Engineer: The surface our nanobody covers is a stretch of acidic loops, bordered by strand and helix, on the uncharacterized protein MT2299 from Mycobacterium tuberculosis.

Target: MPIATVCTWPAETEGGSTVVAADHASNYARKLGIQRDQLIQEWGWDEDTDDDIRAAIEEACGGELLDEDTDEVIDVVLLWWRDGDGDLVDTLMDAIGPLAEDGVIWVVTPKTGQPGHVLPAEIAEAAPTAGLMPTSSVNLGNWSASRLVQPKSRAGKR

Starting nanobody: QVQLQESGGGLVQAGGSLRLSCTTSGRTSSLGIVSWFRQAPGEEREFVGAIRLGTGSTYYADSVKGRFTISRDNAKNTFYLQMNSLKTEDTAVYYCAARPFFSGKFKESLYRYWGQGTQVTVSS

Computed backbone of the complex, before any changes:
């Protein structure tokens, strides 16, 4: 594939503008693996949450984010968490209650340099105490998202 | 487990001031937000204001902005609602409430811990 052309967009610039475009709002739902018709519960909303991330998730799942007191089985918990928001382990344990067995908790924390920043490593360290396994993290603009899941209750050999 | 106890209610003339206190005990280090609600006779309980414990940021219902101020005394595990320029429509039972993590959604159903309430009566 020819990489260098005089007037092409986006095939010409592999490192610069394309990287910025890859972090555009349309990529947020894909990075989080959001599927059509998933029930997604939002915890820890405040005015500092990223409206582009929220809108992308709602568009991808086809519904509104559910609030914390919804009485449904939840496929994804979206937890906005900043330093000082309380006890993370207790909050995660509460969020597991409505969570489907194969459901996911995404803990979304401000990056270094942002108010209330929390490192993904701190989330990964807390997760086992709450009975969750950290699996990965992704960047979402000024936020990082850490993926937590419930351990399998039985081995596949049975 | 967290326990909340309000105090400082009473009778006050319109235009006057009162300060309510909410003393917290138990596992208070796990709290993310402390809020005040009120309920007038025959009315639903309504949000008055909140303080985010991690930042000290405060939030107020439009009906009380500029008249009420929330503050805290960390040494005493105590939160205050300073109510100034009181009106007869401020007459209500005032409740302190808390939850283990912060959220900017002040729905009463989201609060885990509640005090028993303190009566504020504003006479004309």
């Amino acid at each position: 594939m020819p990489i260098a052309t005089v007037c092409t967009w986006p095939a010409e610039t592999e490192g610069g503008s394309t990287v910025v475009a890859a972090d555009h709002a349309s990529n947020y739902a894909r990075k989080l693996g959001i599927q059509r018709d998933q029930l997604i519960q939002e915890w820890g909303w405040d005015e500092d949450t990223d409206d582009d991330i929220r809108a992308a998730i709602e568009e991808a799942c086809g519904g509104e984010l559910l609030d914390e007191d919804t009485d449904e089985v939840i496929d994804v918990v979206l937890l906005w968490w900043r330093d000082g928001d309380g006890d993370l382990v207790d909050t995660l344990m509460d969020a597991i209650g409505p969570l489907a067995e194969d459901g996911v908790i995404w803990v979304v924390t401000p990056k270094t340099g942002q108010p209330g920043h929390v490192l993904p490593a701190e989330i990964a360290e807390a997760a086992p105490t709450a009975g969750l396994m950290p699996t990965s993290s992704v960047n979402l603009g000024n936020w990082s998202a850490s993926r937590l899941v419930q351990p399998k209750s039985r081995a596949g050999k049975r | 487990q967290v326990q909340l106890q309000e105090s400082g209610g009473g009778l006050v003339q319109a235009g006057g001031s009162l300060r309510l206190s909410c003393t917290t005990s138990g596992r208070t280090s796990s709290l993310g937000i402390v809020s005040w609600f009120r309920q007038a006779p025959g009315e639903e309980r309504e949000f008055v204001g909140a303080i985010r414990l991690g930042t000290g940021s405060t939030y107020y219902a439009d009906s009380v902005k500029g008249r009420f101020t929330i503050s805290r005394d960390n040494a005493k595990n105590t939160f205050y609602l300073q109510m100034n320029s009181l009106k007869t429509e401020d007459t209500a039972v005032y409740y302190c409430a808390a939850r283990p993590f912060f959220s900017g959604k002040f729905k009463e159903s989201l609060y885990r811990y509640w005090g028993q309430g303190t009566q504020v009566t504003v006479s004309s």

Numbering runs sequentially along each chain, not by an antibody scheme. How do they meet?

Analyst: Mostly through the binder's CDR3, where Phe101 and Phe102 lie against the target while nearby lysines and arginines pair with its carboxylates. Nothing here is assayed; structures and binding effects alike are computed. Each round is compared with the template, the best design so far.

Engineer: Would you expect P100N with K105R, both in CDR3, to destabilise the complex?

Analyst: No, it is likely stabilised, and both mutations enter the template. Pro100 only grazes the target, whereas Asn100 hydrogen-bonds to target Asp94 and, backbone to backbone, Asp87. Arg105 keeps lysine's salt bridge to target Glu42 and adds one to Glu68, which binder Arg99 gives up, though it also nears the target's positive Arg54. Either mutation could account for the gain.

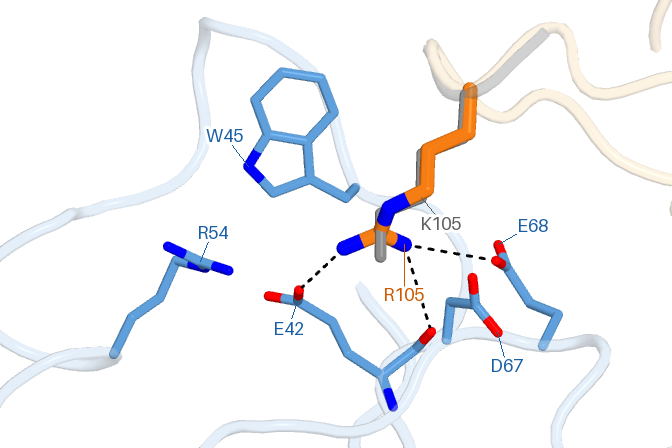
K105R, with the old side chain gray, the new one orange, and target Glu42, Trp45, Arg54, Asp67 and Glu68 blue. Each close-up shows one of several predicted models, with close polar atoms joined by dashes; the text counts only contacts that most of the models share.

Engineer: If F101A were made next door, would you call the result a stronger or weaker binder?

Analyst: Neither; it is predicted to be comparable, so the template stays. The ring touches target Trp43, Gly44, Glu68, Trp81 and Thr91, while alanine reaches only Thr91. Binder Arg99 regains its bridge to Glu68, which may offset the lost packing.

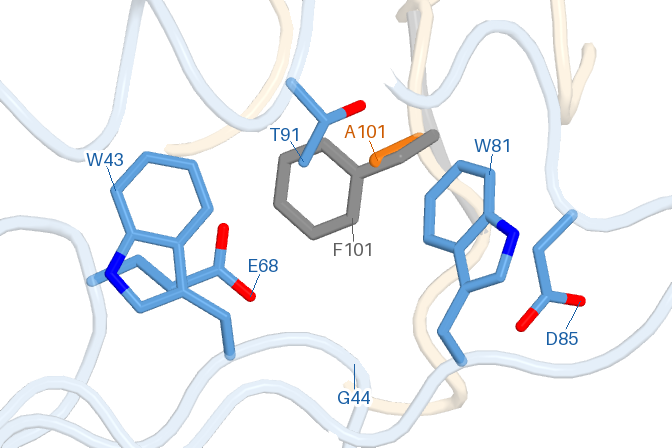
F101A among target Trp43, Gly44, Glu68, Trp81 and Thr91.

Engineer: Is the N100S variant a stronger or weaker binder than the template?

Analyst: It is modelled about on par, and Asn100 stays. Serine keeps the backbone bond to target Asp87 and hydrogen-bonds to Thr91 instead of Asp94, suggesting that either small polar residue serves.

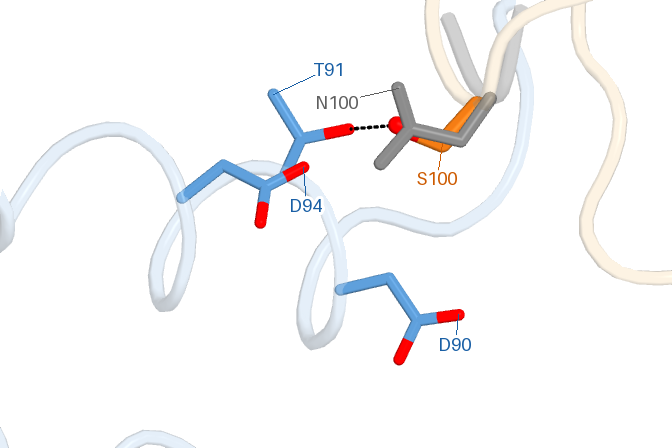
N100S beside target Asp90, Thr91 and Asp94.

Engineer: Is G104M, in CDR3, better, worse or the same for binding?

Analyst: The same, by prediction, so it is not kept. Methionine preserves glycine's backbone bond to target Trp45 and lays its side chain against Trp45, Asp46 and Glu47. A greasy chain may gain little on such an acidic patch.

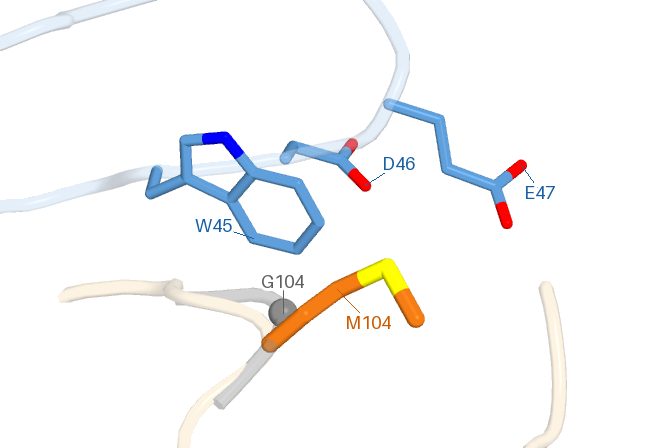
G104M beside target Trp45, Asp46 and Glu47.

Engineer: Explain what S30A, in CDR1, does to binding.

Analyst: It leaves predicted binding unchanged, and the template stands. Both residues rest against target Asp87, so the hydroxyl appears dispensable.

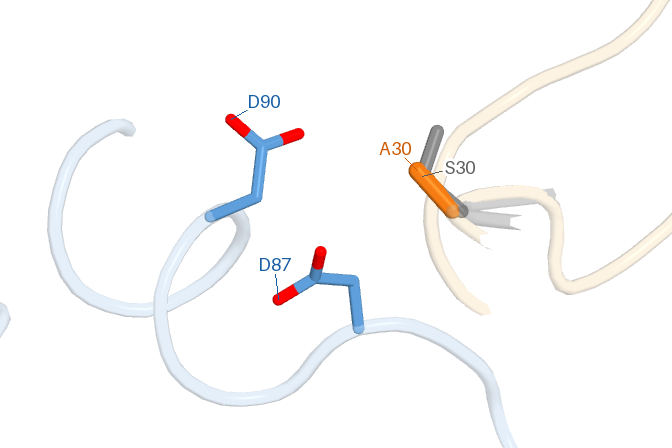
S30A near target Asp87 and Asp90.

Engineer: Is R52N in CDR2, together with R105M, an upgrade?

Analyst: No, a large predicted downgrade, and both are dropped. In the template, Arg52 forms a salt bridge with target Asp85, and Arg105 with Glu42 and Glu68. The variant cannot be placed reliably, so its contacts are unknown. Removing two positive charges facing an acidic surface is a plausible cause, but their shares cannot be separated.

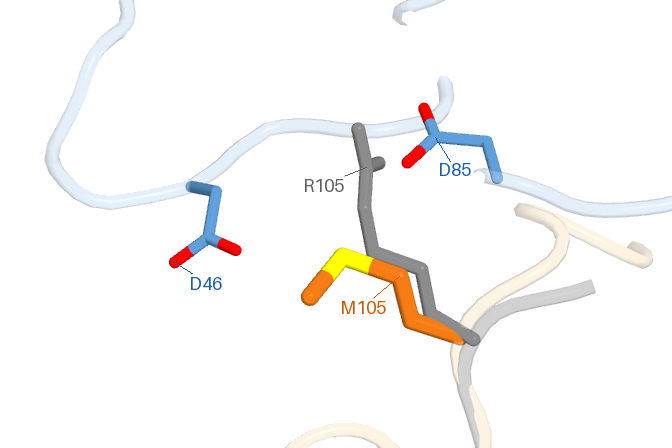
R105M, with the old binder laid onto the new pose and target Asp46 and Asp85 drawn.

Engineer: Would you expect G32R, in CDR1, to destabilise the complex?

Analyst: Yes, it is likely destabilised, so Gly32 stays. Glycine just brushes target Asp85 and Gly86; arginine lies against Asp87 and pairs with Asp90. However, binder Arg27 and Ser30 lose their contacts with Asp87, and binder Gly54 loses its backbone bond to target Gly84. The added bulk seems to displace its neighbours, despite a suitable charge.

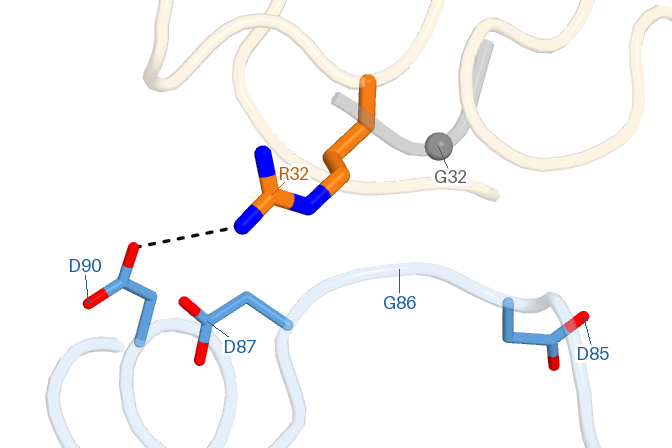
G32R beside target Asp85, Gly86, Asp87 and Asp90.

Engineer: If F101Y were made, would the binder be stronger or weaker?

Analyst: Stronger, as computed, and it becomes the template. Tyrosine retains all the ring's packing partners and adds a hydrogen bond to target Glu68. That bond may explain the gain, although binder Ser103 loses its own bond to Glu68, and Arg105 lets go of target Asp67 and the Glu42 backbone.

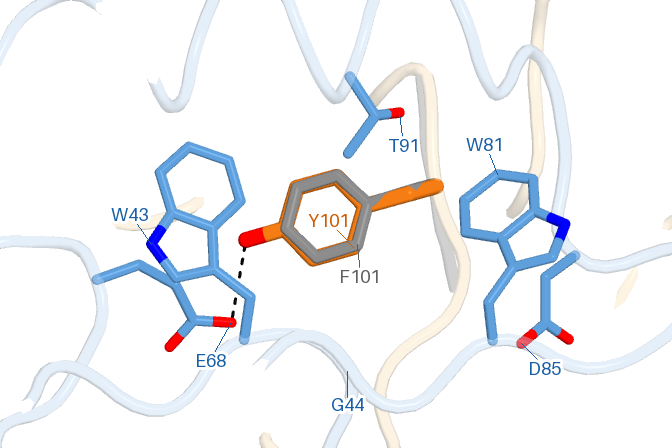
F101Y among target Trp43, Gly44, Glu68, Trp81 and Thr91.

Engineer: Is the T55D variant, altered in CDR2, stronger or weaker than this template?

Analyst: It is predicted to be stronger, and is carried forward. Neither threonine nor aspartate makes lasting contact with the target. Nearby, binder Arg52 gains a hydrogen bond to the target's Asp83 backbone, settles against Gly84 and no longer sits close to the positive Arg82. The new carboxylate may help position Arg52, an indirect effect.

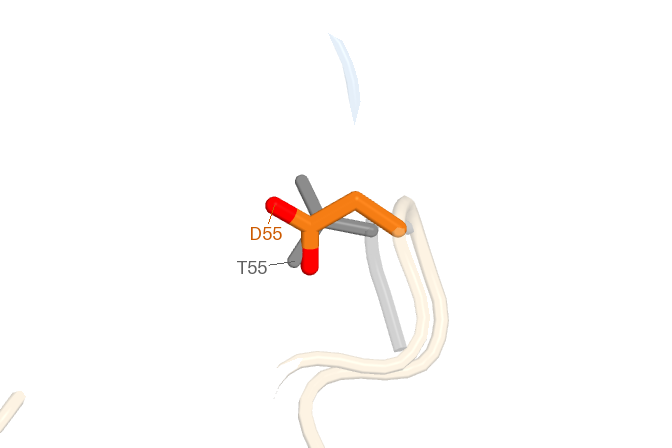
T55D, with no target residue close enough to be drawn.

Engineer: Is G104V better, worse or the same for binding?

Analyst: The same in the predictions, so glycine remains. Valine keeps the backbone bond to target Trp45 and adds packing against Trp45 and Asp46, but binder Tyr101, Phe102 and Ser103 each give up some contact. As with methionine, a larger side chain brings no evident benefit.

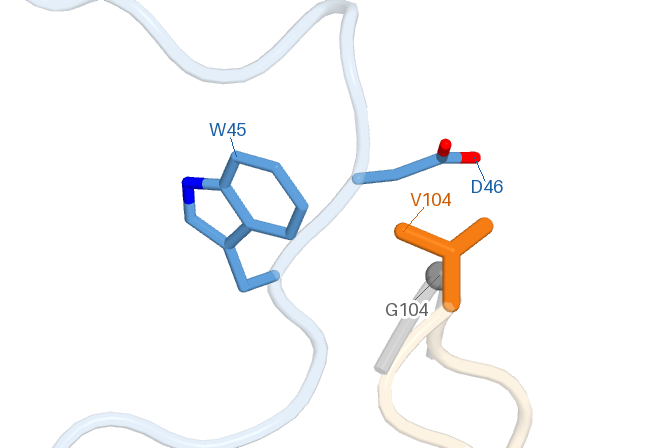
G104V beside target Trp45 and Asp46.

Engineer: Explain what F102N with R112H, both in CDR3, does to binding.

Analyst: The pair impairs predicted binding and is discarded. Asn102 retains the contacts with target Asp85, but replaces ring packing against Asp46 with a hydrogen bond. His112 loses arginine's salt bridge to target Asp94. Binder Arg52 also shifts from target Asp83, Gly84 and Asp85 to Asp46. Any of these changes could contribute.

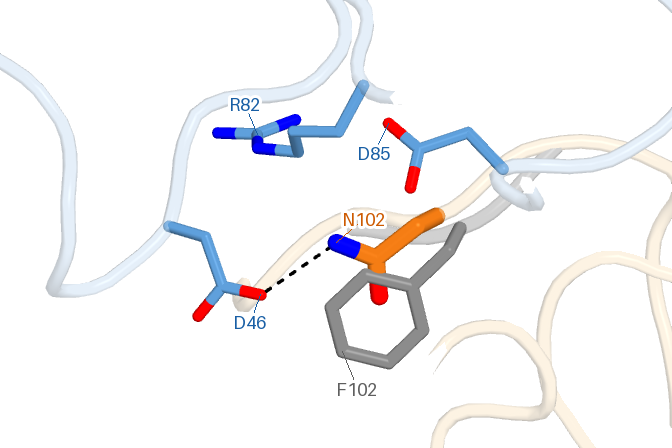
F102N near target Asp46, Arg82 and Asp85.

Engineer: Is S103N with R112K, in the same loop, an upgrade?

Analyst: No, more of a predicted sidegrade, and the template holds. Ser103 touches target Gly44 and bonds to the Trp45 backbone, whereas asparagine hardly engages either. Lys112 keeps the charge but loses the bridge to target Asp94. That bridge therefore seems expendable here, which cautions against blaming the previous round on R112H alone.

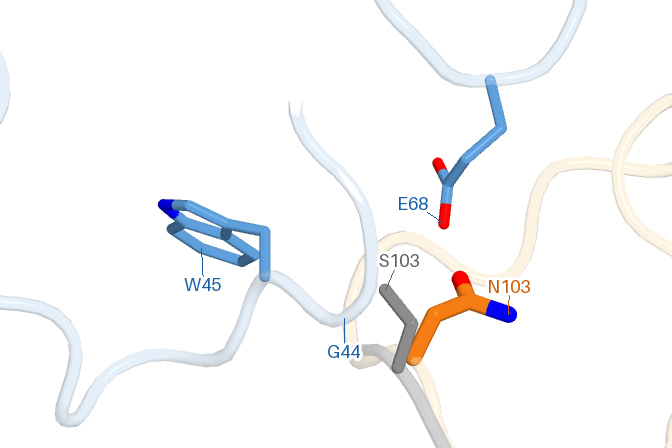
S103N near target Gly44, Trp45 and Glu68.

Engineer: Would you expect G32N in CDR1, with K107N in CDR3, to destabilise the complex?

Analyst: Yes, it is likely destabilised severely, and neither is kept. Lys107 pairs with target Asp67 and Asp69 in the template, while Gly32 scarcely meets the surface. No trustworthy binding arrangement emerges for the variant. Lost charge may be responsible, but so may a side chain at position 32, where arginine also fares poorly.

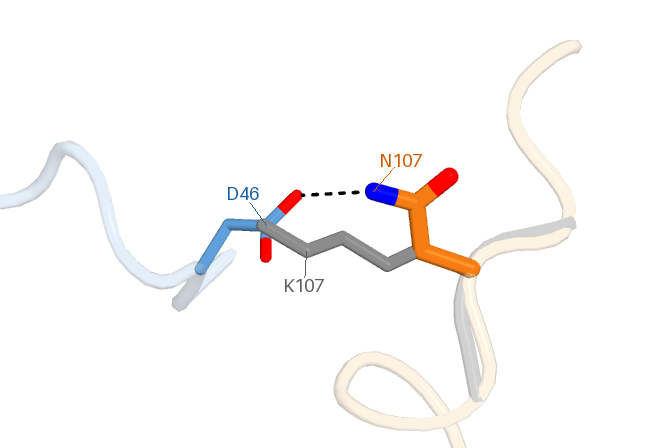
K107N, with the old binder laid onto the new pose and target Asp46 drawn.

Engineer: If Y101F were made, restoring phenylalanine, would you call the result stronger or weaker?

Analyst: Neither; expected binding is comparable, and Tyr101 stays. The ring loses its hydrogen bond and packing with target Glu68 but keeps its other partners, while binder Arg112 gains a bridge to target Asp90. That might compensate. Still, tyrosine's earlier advantage does not reappear with Asp55 present, so the hydroxyl's value is uncertain.

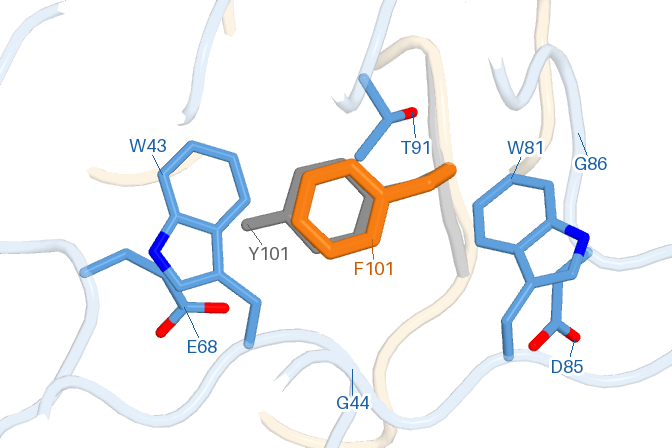
Y101F among target Trp43, Gly44, Glu68, Trp81 and Thr91.

Engineer: Which design is best overall?

Analyst: The one carrying T55D, P100N, F101Y and K105R. It is predicted to bind far better than the start, with a confidently modelled interface.

Final nanobody: QVQLQESGGGLVQAGGSLRLSCTTSGRTSSLGIVSWFRQAPGEEREFVGAIRLGDGSTYYADSVKGRFTISRDNAKNTFYLQMNSLKTEDTAVYYCAARNYFSGRFKESLYRYWGQGTQVTVSS

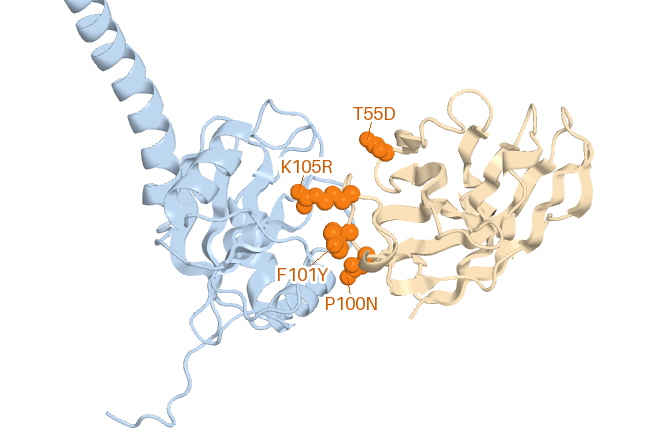
The whole final complex, target pale blue and binder pale orange, with side chains that differ from the start as orange spheres.

Engineer: What does this target want from a binder?

Analyst: The predictions favor positive side chains placed at particular carboxylates: binder Arg52 at target Asp85, Arg105 at Glu42, and Lys107 at Asp67 and Asp69, though the evidence for each comes from paired mutations. Aspartate at binder position 55 appears to help indirectly.

In CDR3, they favor a small polar residue at 100 and backbone hydrogen bonds from 100, 102 and 104. Aromatic rings at 101 and 102 supply packing, although 101 tolerates alanine and 102 is never changed alone. Extra hydrophobic bulk at 104 brings no predicted gain. The predictions argue against enlarging Gly32, neutralising 52 and 105 together, or combining F102N with R112H, and suggest keeping the charge at 107.